# A nanobody against ribosomal protein bL21

A glutamine stood out on the strands that formed this binding site, offering a polar amide beside a stretch of mostly hydrophobic side chains. The target was large ribosomal subunit protein bL21 from Ruthia magnifica subsp. Calyptogena magnifica, and the binder was a nanobody (VHH). Nothing was measured at the bench: all structures and all effects on binding were computed.

Target sequence: MYAVIKTGGQQFRVEQGTTLKIEKLEIESGKKVTFKEVLMVADGDNVRVGTPFVPKVTVEAKIISQGKEKKVHILKFRRRKHSMKQQGHRQLFTEIEIVKIKA

Starting nanobody: QVQLQESGGGLVQAGGSLRLSCAVSGITVSIYNMYWYRQAPGKQRELVAIIFIDGSTIYADSAKGRFTISRDNTKNTVYLQMDNLKPEDTAVYYCNAGYGGREYWGQGTQVTVSS

Co-folded model of the target and the binder:
């Protein structure tokens, strides 16, 4: 069984046990989150596609961690003193694990 | 930077066909799930079709048997072949990549089906 969820303007194909990084959610690590914006769900040959979301289908996940994507600037000098002040831009994300698809 | 450009829309009579194209730059279409959506006036944007990385496809009930999603990896382009068009298919059609869905909605292409 798998589903496609929508979160943070992105779509993710997920199944139980999938881990993924998504647009940051303001929820503590170890807490659960429920996604109701489910674009489709497939259980073998039984496929349901939403208009826009599949009714009465949810995806439960748990928050693993909160983090930042790191952009690294490498200055190729003999000395690197200025590179420590020029850290790259960071993107915020939440890492989750899919616990259950309730279809 | 990811850019998606939809084309191929137009005015067509009911029962006709159109082929939409989505030219993609900044990512390789064969290693991402690719989506077609549509939005009719006054309605929410809805999923029409998916082509997954493994090449399998999913269609909304309204599209099954009439629409075919495909991709051409040499042109980095995704297609939506639309056959037996109905007035209910009138909408702006958008493509989207499953990875970079963050604001990577092009301007879309208008499909208008007259009776």
């Amino acid at each position: 069984m798998y589903a496609v969820i929508k979160t943070g303007g992105q779509q993710f194909r997920v199944e139980q046990g999938t881990t993924l990084k998504i647009e940051k959610l303001e929820i503590e690590s170890g807490k659960k989150v429920t996604f109701k914006e489910v674009l489709m769900v497939a259980d073998g040959d039984n496929v349901r596609v939403g208009t826009p979301f599949v009714p009465k289908v949810t995806v439960e996940a748990k928050i693993i961690s909160q983090g930042k994507e790191k952009k690294v600037h490498i200055l190729k000098f003999r000395r690197r003193k200025h590179s420590m002040k020029q850290q790259g831009h960071r993107q915020l994300f939440t890492e989750i694990e899919i616990v259950k698809i309730k279809a | 930077q990811v850019q998606l450009q939809e084309s191929g829309g137009g005015l067509v009579q009911a029962g006709g066909s159109l082929r939409l194209s989505c030219a993609v730059s900044g990512i390789t279409v064969s290693i991402y799930n690719m989506y077609w959506y549509r939005q009719a006036p006054g309605k929410q944007r809805e999923l029409v079709a998916i082509i997954f990385i493994d090449g399998s496809t999913i269609y909304a009930d309204s599209a099954k048997g009439r629409f075919t999603i495909s991709r051409d990896n040499t042109k980095n382009t995704v297609y939506l072949q639309m056959d037996n068009l109905k007035p209910e298919d009138t909408a702006v059609y958008y493509c989207n990549a499953g990875y970079g869905g963050r604001e990577y909605w092009g301007q879309g292409t208008q499909v208008t089906v007259s009776s």

Residues are numbered sequentially along each chain, not by an antibody scheme. The glutamine was the target's Q11. In the starting model, the binder's N96 in CDR3 hydrogen-bonded to it, and Y35 in CDR1 rested against it and the target's V4. From CDR2, F52 lay on the target's Y2, V4 and R13, and I58 on its M40 and V47. Framework residues Q44 and L47 met the target's P52 and V49, respectively.

Each mutant was made from and compared with the reference, the best design up to that point.

## 1. Y to R at position 59

The binder's Y59, in CDR2, only grazed the target's V49. With arginine there, the mutant came out far behind in the prediction, and the starting design remained the reference. R59 grazed V49 just as the tyrosine had, so the contacts did not explain the loss.

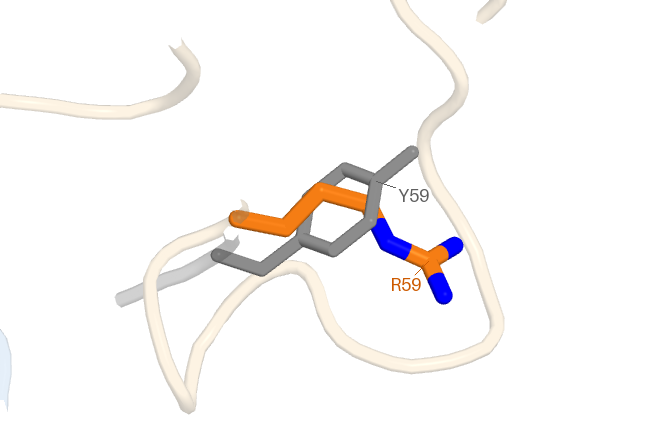
Y to R at position 59, with the old side chain gray and the new one orange; target residues, blue in these close-ups, are too distant to appear here. The close-ups each come from a single predicted structure, whose polar contacts are dashed; the text goes by what most predictions agree on, which may be fewer bonds.

## 2. S to Y at position 56 and G to P at position 98

S56 in CDR2 brushed the target's R13, and G98 in CDR3 brushed its Q11. Predicted binding was much weaker with the two changes, and neither was kept. The mutant could not be placed reliably on the target. Tyrosine adds bulk and proline constrains the backbone, but their effects could not be separated.

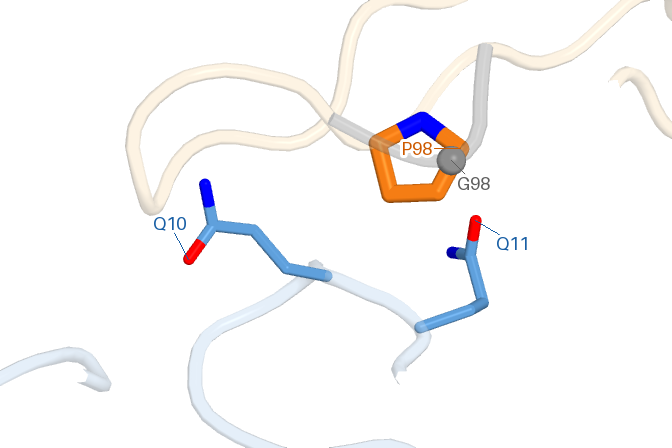
G to P at position 98, with the mutant laid onto the earlier pose beside the target's Q10 and Q11.

## 3. D to Y at position 54

D54 in CDR2 made slight contact with the target's R13. Tyrosine was predicted to weaken binding greatly, so the aspartate stayed. No dependable pose emerged. The change traded a small acid near a positively charged residue for a large neutral ring, which may have been a poorer match in both charge and size.

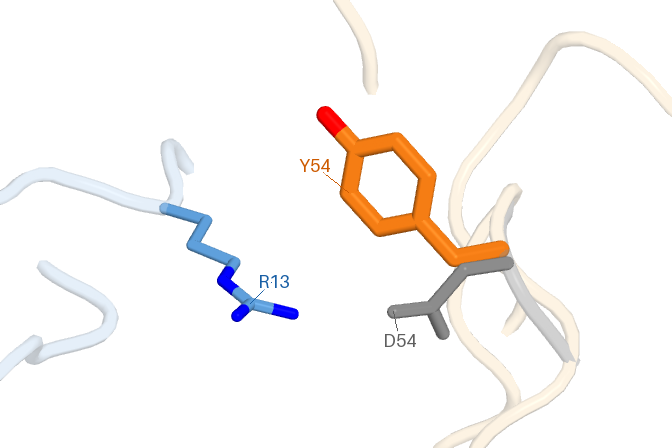
D to Y at position 54, with the mutant laid onto the earlier pose near the target's R13.

## 4. S to K at position 56 and G to M at position 101

S56 lay at the fringe of the target's R13, while G101 in CDR3 skimmed its G9 and Q10. This mutant came out ahead in the prediction and became the reference.

M101 made a backbone hydrogen bond to the target's Q10 and settled against its F12, K21, I22, Q91 and F93. K56 only brushed the target's Y2. Elsewhere, the binder's D54 formed a salt bridge with R13, and its E103 came to rest on Q10. A flexible, nonpolar methionine plausibly suited that partly aromatic patch, although neither change was tested alone and the gain belonged to the pair.

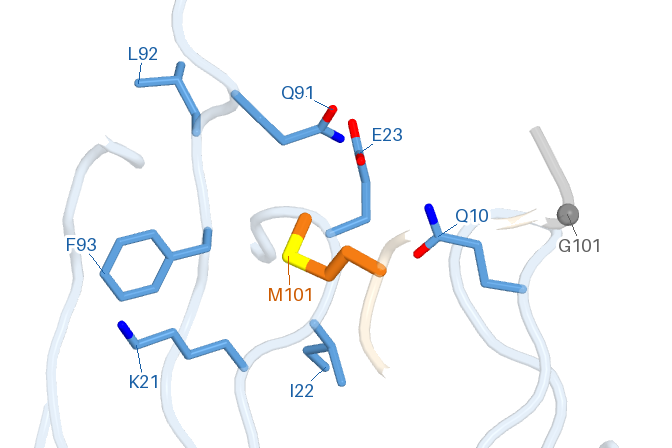
G to M at position 101, with the old binder laid onto the new pose among the target's Q10, K21, I22, E23, Q91, L92 and F93.

## 5. N to S at position 96

The amide-bearing N96 of CDR3 was hydrogen-bonded to the target's Q11. The modelled interface deteriorated with serine, and the change was dropped. S96 still bonded to Q11, and the binder's E103 gained a bond to the backbone of the target's Q10, so no lost contact accounted for the result. The longer asparagine may simply have met Q11 with better geometry.

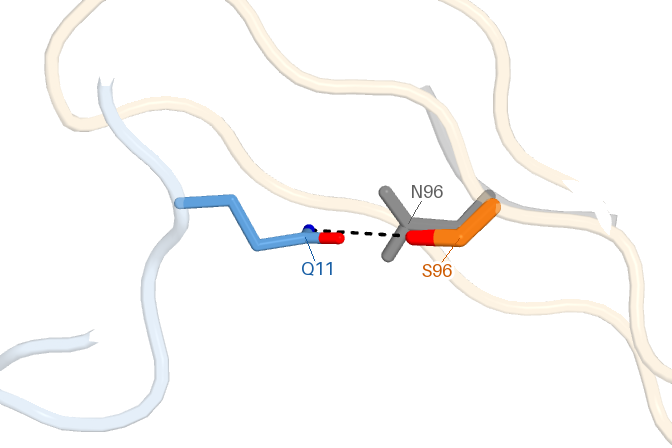
N to S at position 96, beside the target's Q11.

## 6. Y to H at position 35

In this reference, Y35 of CDR1 leaned on the target's Q11. Histidine left predicted binding far weaker, and the reference stood. The model gave no trustworthy arrangement of the complex. A smaller, more polar ring probably could not cover the surface that tyrosine had.

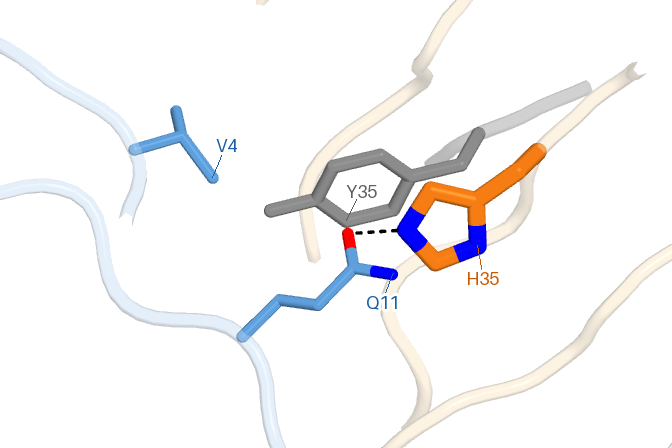
Y to H at position 35, with the target's V4 and Q11.

## 7. G to S at position 98

G98 in CDR3 had no consistent contact with the target at this stage. Serine was predicted to strengthen binding, and the mutant took over as the reference. S98 hydrogen-bonded to the target's Q11, joining the binder's N96 there. Its short side chain seemed to supply a polar partner while demanding little extra room.

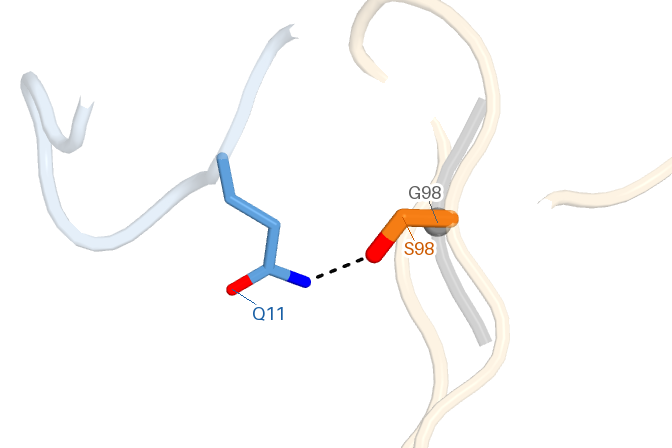
G to S at position 98, next to the target's Q11.

## 8. Y to H at position 35

The histidine change was repeated with S98 in place, where the binder's Y35 lay against both V4 and Q11 of the target. The mutant fell far behind in the prediction and was discarded. Its placement was again uncertain, suggesting that the added serine could not make up for losing the larger ring.

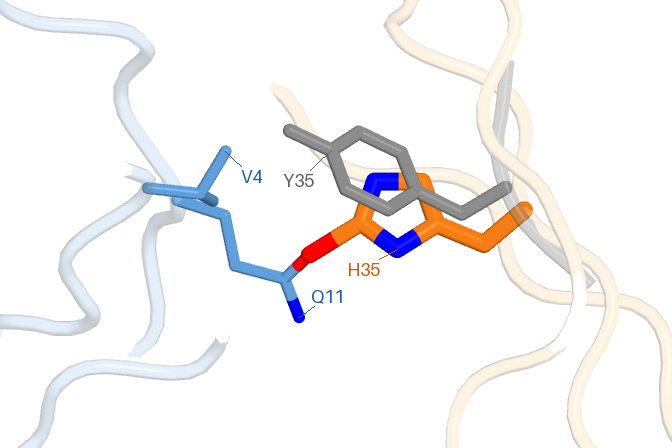
Y to H at position 35 in the S98 background, with the target's V4 and Q11.

## 9. G to I at position 100

G100 in CDR3 lightly touched the target's Q11 and F12. With isoleucine the modelled interface deteriorated sharply, and glycine was retained. I100 only skimmed the target's Q10 and F12. The loss came despite new hydrogen bonds from the binder's S98 to the Q11 backbone and from its R102 backbone to Q10. The loop may have needed a shape that glycine adopts easily and a branched residue resists.

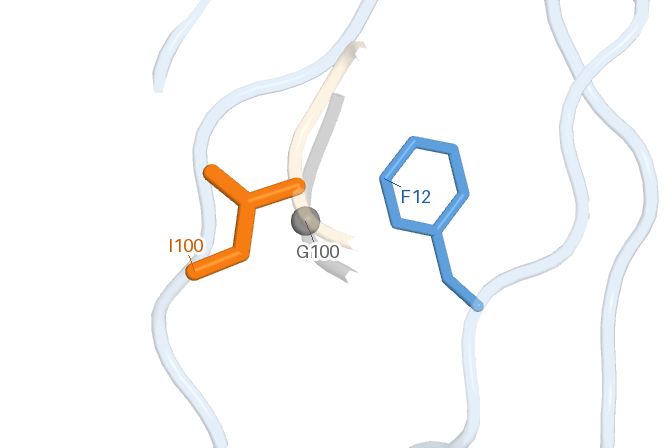
G to I at position 100, near the target's F12.

## 10. F to Y at position 52

F52 in CDR2 sat against the target's Y2, V4 and R13. Adding a hydroxyl to its ring was predicted to weaken binding severely, and the change was not kept. The mutant found no reliable position on the target. The ring tip may have occupied a snug, nonpolar spot with no room or partner for a hydroxyl.

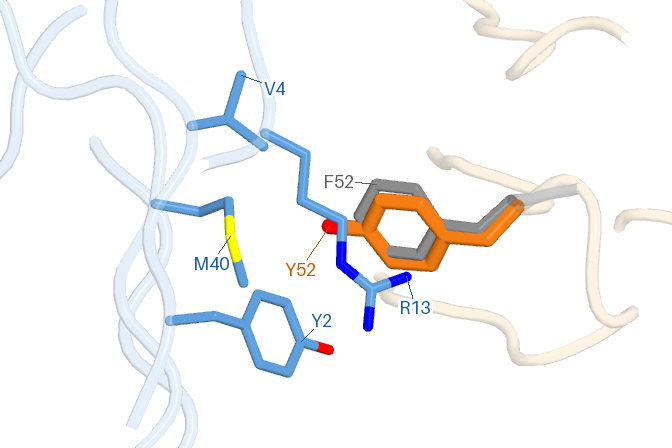
F to Y at position 52, with the mutant laid onto the earlier pose among the target's Y2, V4, R13 and M40.

## 11. I to L at position 58 and N to R at position 96

I58 in CDR2 rested on the target's M40 and V47, and N96 bonded to its Q11. Together the changes put the mutant far behind in the prediction, leaving the reference as it was. The resulting pose was too uncertain to interpret. Leucine shifts the branch point of a hydrophobic contact, and arginine brings length and charge to a short polar one; either could have been responsible.

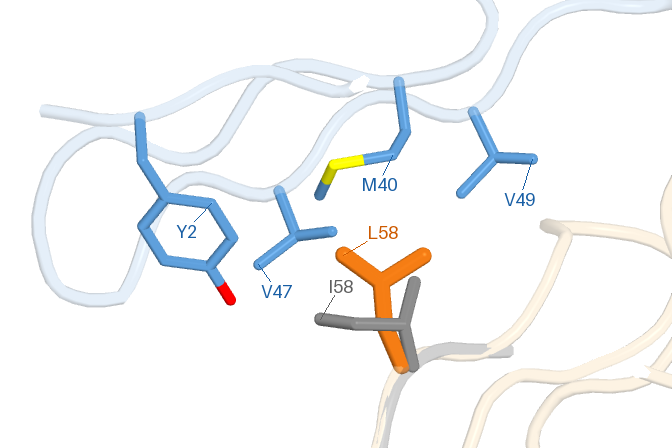
I to L at position 58, with the mutant laid onto the earlier pose by the target's Y2, M40, V47 and V49.

## 12. Y to E at position 35 and I to V at position 58

The binder's Y35 covered the target's V4 and Q11, while I58 met its M40 and V47. Predicted binding was far weaker, and both changes were set aside. No convincing complex was obtained. Glutamate replaced a ring with a charge beside V4, and valine shortened a hydrophobic contact. The earlier histidine mutants made position 35 a suspect, but the effect of valine alone remained unknown.

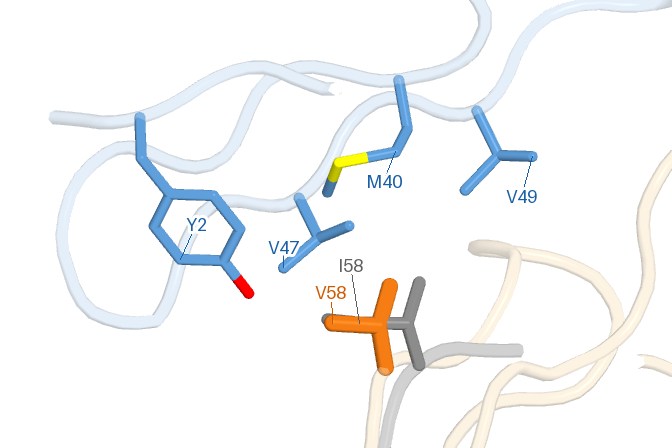
I to V at position 58, with the target's Y2, M40, V47 and V49.

## 13. G to V at position 100

Valine replaced the CDR3 glycine that brushed the target's Q11 and F12. This was predicted to weaken binding by a wide margin, so G100 stayed. V100 made only glancing contact with the target's Q10 and F12, and the hydrogen bond from the binder's S98 moved from the side chain of Q11 to its backbone. Like isoleucine, valine branches close to the main chain and may have strained the loop for little added contact.

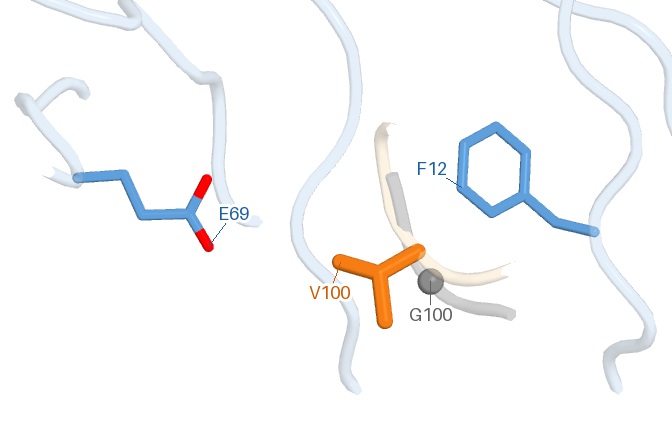
G to V at position 100, with the target's F12 and E69.

## 14. D to S at position 54

By now the binder's D54 held a salt bridge to the target's R13. The modelled interface deteriorated greatly with serine, and the reference was unchanged. S54 made no lasting contact and the pose shifted. The binder's N96 lost its bond to Q11, and its K56 was no longer near the like charge of R13, a relief that evidently did not compensate. Taken with the tyrosine mutant, this suggested that the negative charge helped position the nanobody.

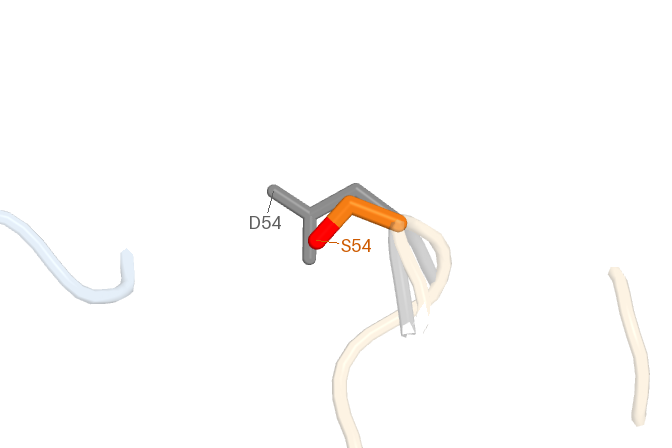
D to S at position 54, with the old binder laid onto the new pose and no target residue near enough to draw.

## 15. G to Y at position 100

Here an aromatic ring took the place of G100, which lay at the edge of the target's Q11 and F12. Predicted binding was weaker, and the mutant was not carried forward. Y100 merely grazed the target's Q10 and F12. The penalty was smaller than for isoleucine or valine, consistent with a loop that preferred glycine and was troubled most by branching next to the backbone.

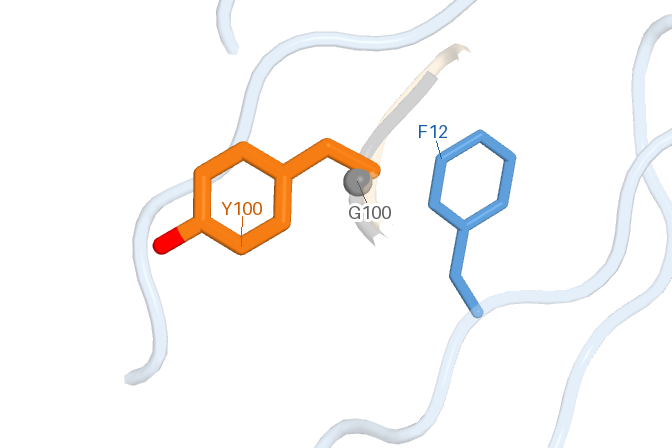
G to Y at position 100, near the target's F12.

## 16. F to Y at position 52 and N to D at position 96

The binder's F52 contacted the target's Y2, V4 and R13, and its N96 bonded to Q11. The mutant came out far behind in the prediction, and neither change was adopted. Its docking could not be trusted. Aspartate lacks asparagine's hydrogen-bond donor, but tyrosine at 52 had already produced a similar result alone, so little could be concluded about D96.

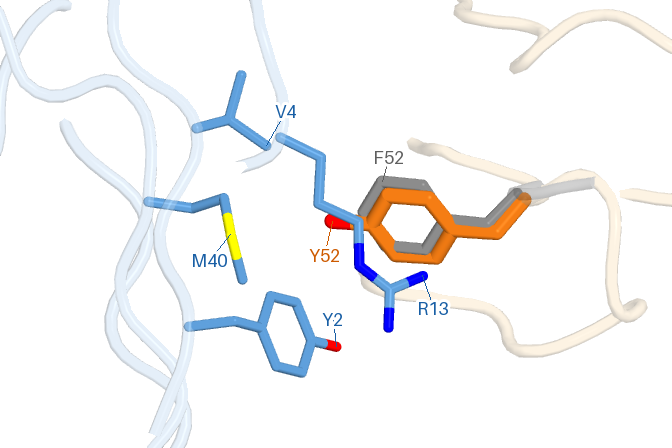
F to Y at position 52 in the double mutant, laid onto the earlier pose with the target's Y2, V4, R13 and M40.

## 17. I to W at position 58

Tryptophan was substituted for the CDR2 isoleucine lying on the target's M40 and V47. Predicted binding became much weaker, and I58 was kept. The model did not settle on a clear pose. Tryptophan is also hydrophobic, so its broad, rigid ring was probably the wrong size or shape for this patch.

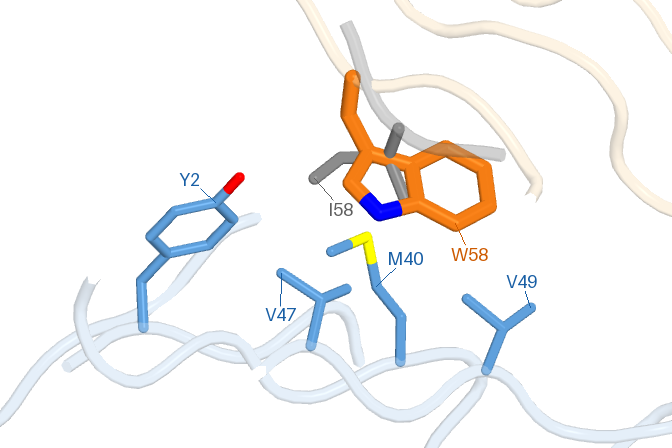
I to W at position 58, with the target's Y2, M40, V47 and V49.

## 18. E to S at position 103

E103 in CDR3 lay against the target's Q10 and hydrogen-bonded to its Q11. The modelled interface improved with serine, and this mutant became the reference.

S103 itself only brushed those glutamines. However, the binder's S98 gained a hydrogen bond to the Q11 backbone, and its K56 no longer sat close to the positive charge of the target's R13. Removing a long, charged side chain may have let CDR3 seat better. The S98 backbone bond was unlikely to be the whole explanation, since it had also appeared with isoleucine and valine at 100.

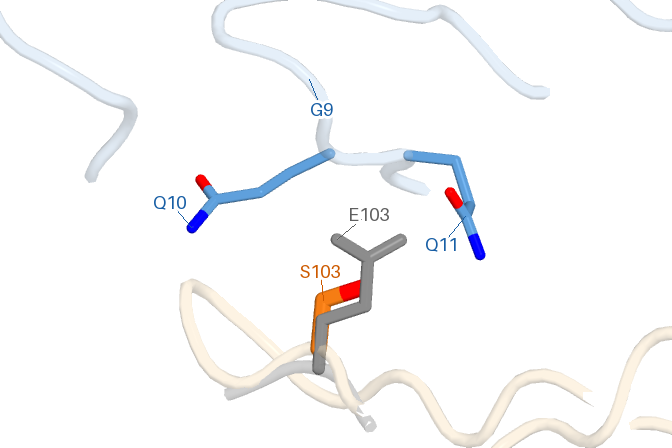
E to S at position 103, with the target's G9, Q10 and Q11.

## 19. S to L at position 98

The binder's S98 nestled against the target's Q11 and bonded to its backbone. Leucine was predicted to weaken binding drastically, and serine stayed. No credible pose was found. Leucine's side chain cannot hydrogen-bond and probably crowded a spot that had accommodated glycine and favored serine.

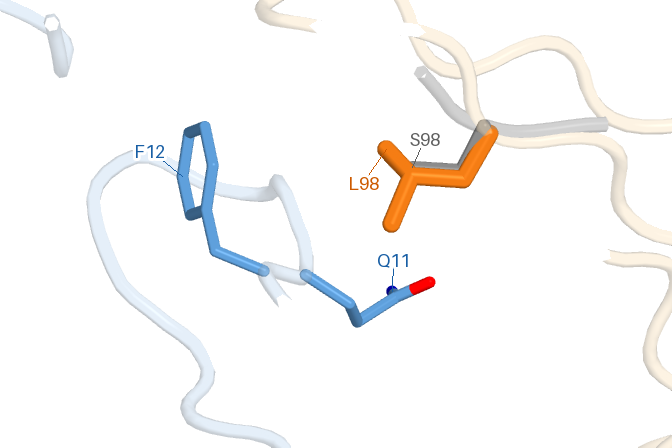
S to L at position 98, with the target's Q11 and F12.

## The best design

Mutant 18 was the best design overall. It carried S to K at position 56, G to S at position 98, G to M at position 101 and E to S at position 103. It came out far ahead of the starting nanobody in the prediction, and its interface was modelled with confidence.

Final sequence: QVQLQESGGGLVQAGGSLRLSCAVSGITVSIYNMYWYRQAPGKQRELVAIIFIDGKTIYADSAKGRFTISRDNTKNTVYLQMDNLKPEDTAVYYCNASYGMRSYWGQGTQVTVSS

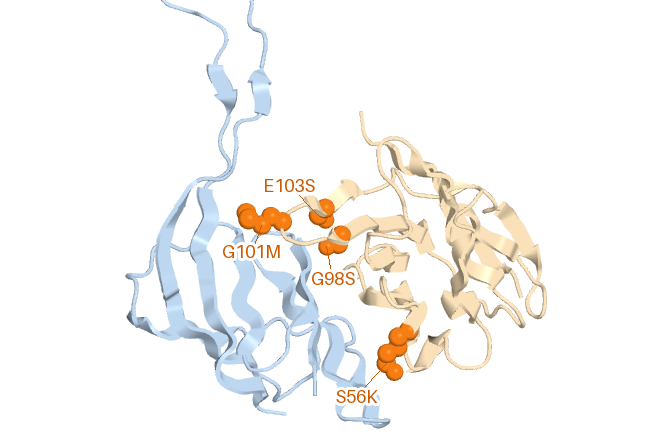
The whole final complex, with the target pale blue, the binder pale orange and the side chains that differ from the start as orange spheres.

## What this target wants from a binder

Around the target's Q11, the predictions favored a tyrosine at binder position 35, which also covered V4, and compact hydrogen-bonding residues in CDR3: asparagine at 96 and serine at 98. They preferred glycine at 100 and a small, neutral serine over glutamate at 103. Methionine at 101 reached the target's F12, K21, I22 and F93 while its backbone bonded to Q10, though its predicted benefit was only seen together with lysine at 56, which ended up against the target's Y2.

In CDR2, the predictions favored phenylalanine at 52 on the target's Y2, V4 and R13, aspartate at 54 to pair with R13, and isoleucine at 58 on M40 and V47. The framework completed the modelled interface, with L47 and A60 on the target's V49 and Q44 on its P52, but those positions were not varied.

The predictions argued against histidine at 35, a ring hydroxyl at 52, loss of the acid at 54, tryptophan at 58, arginine at 59, serine at 96, leucine at 98, and bulky or especially branched side chains at 100.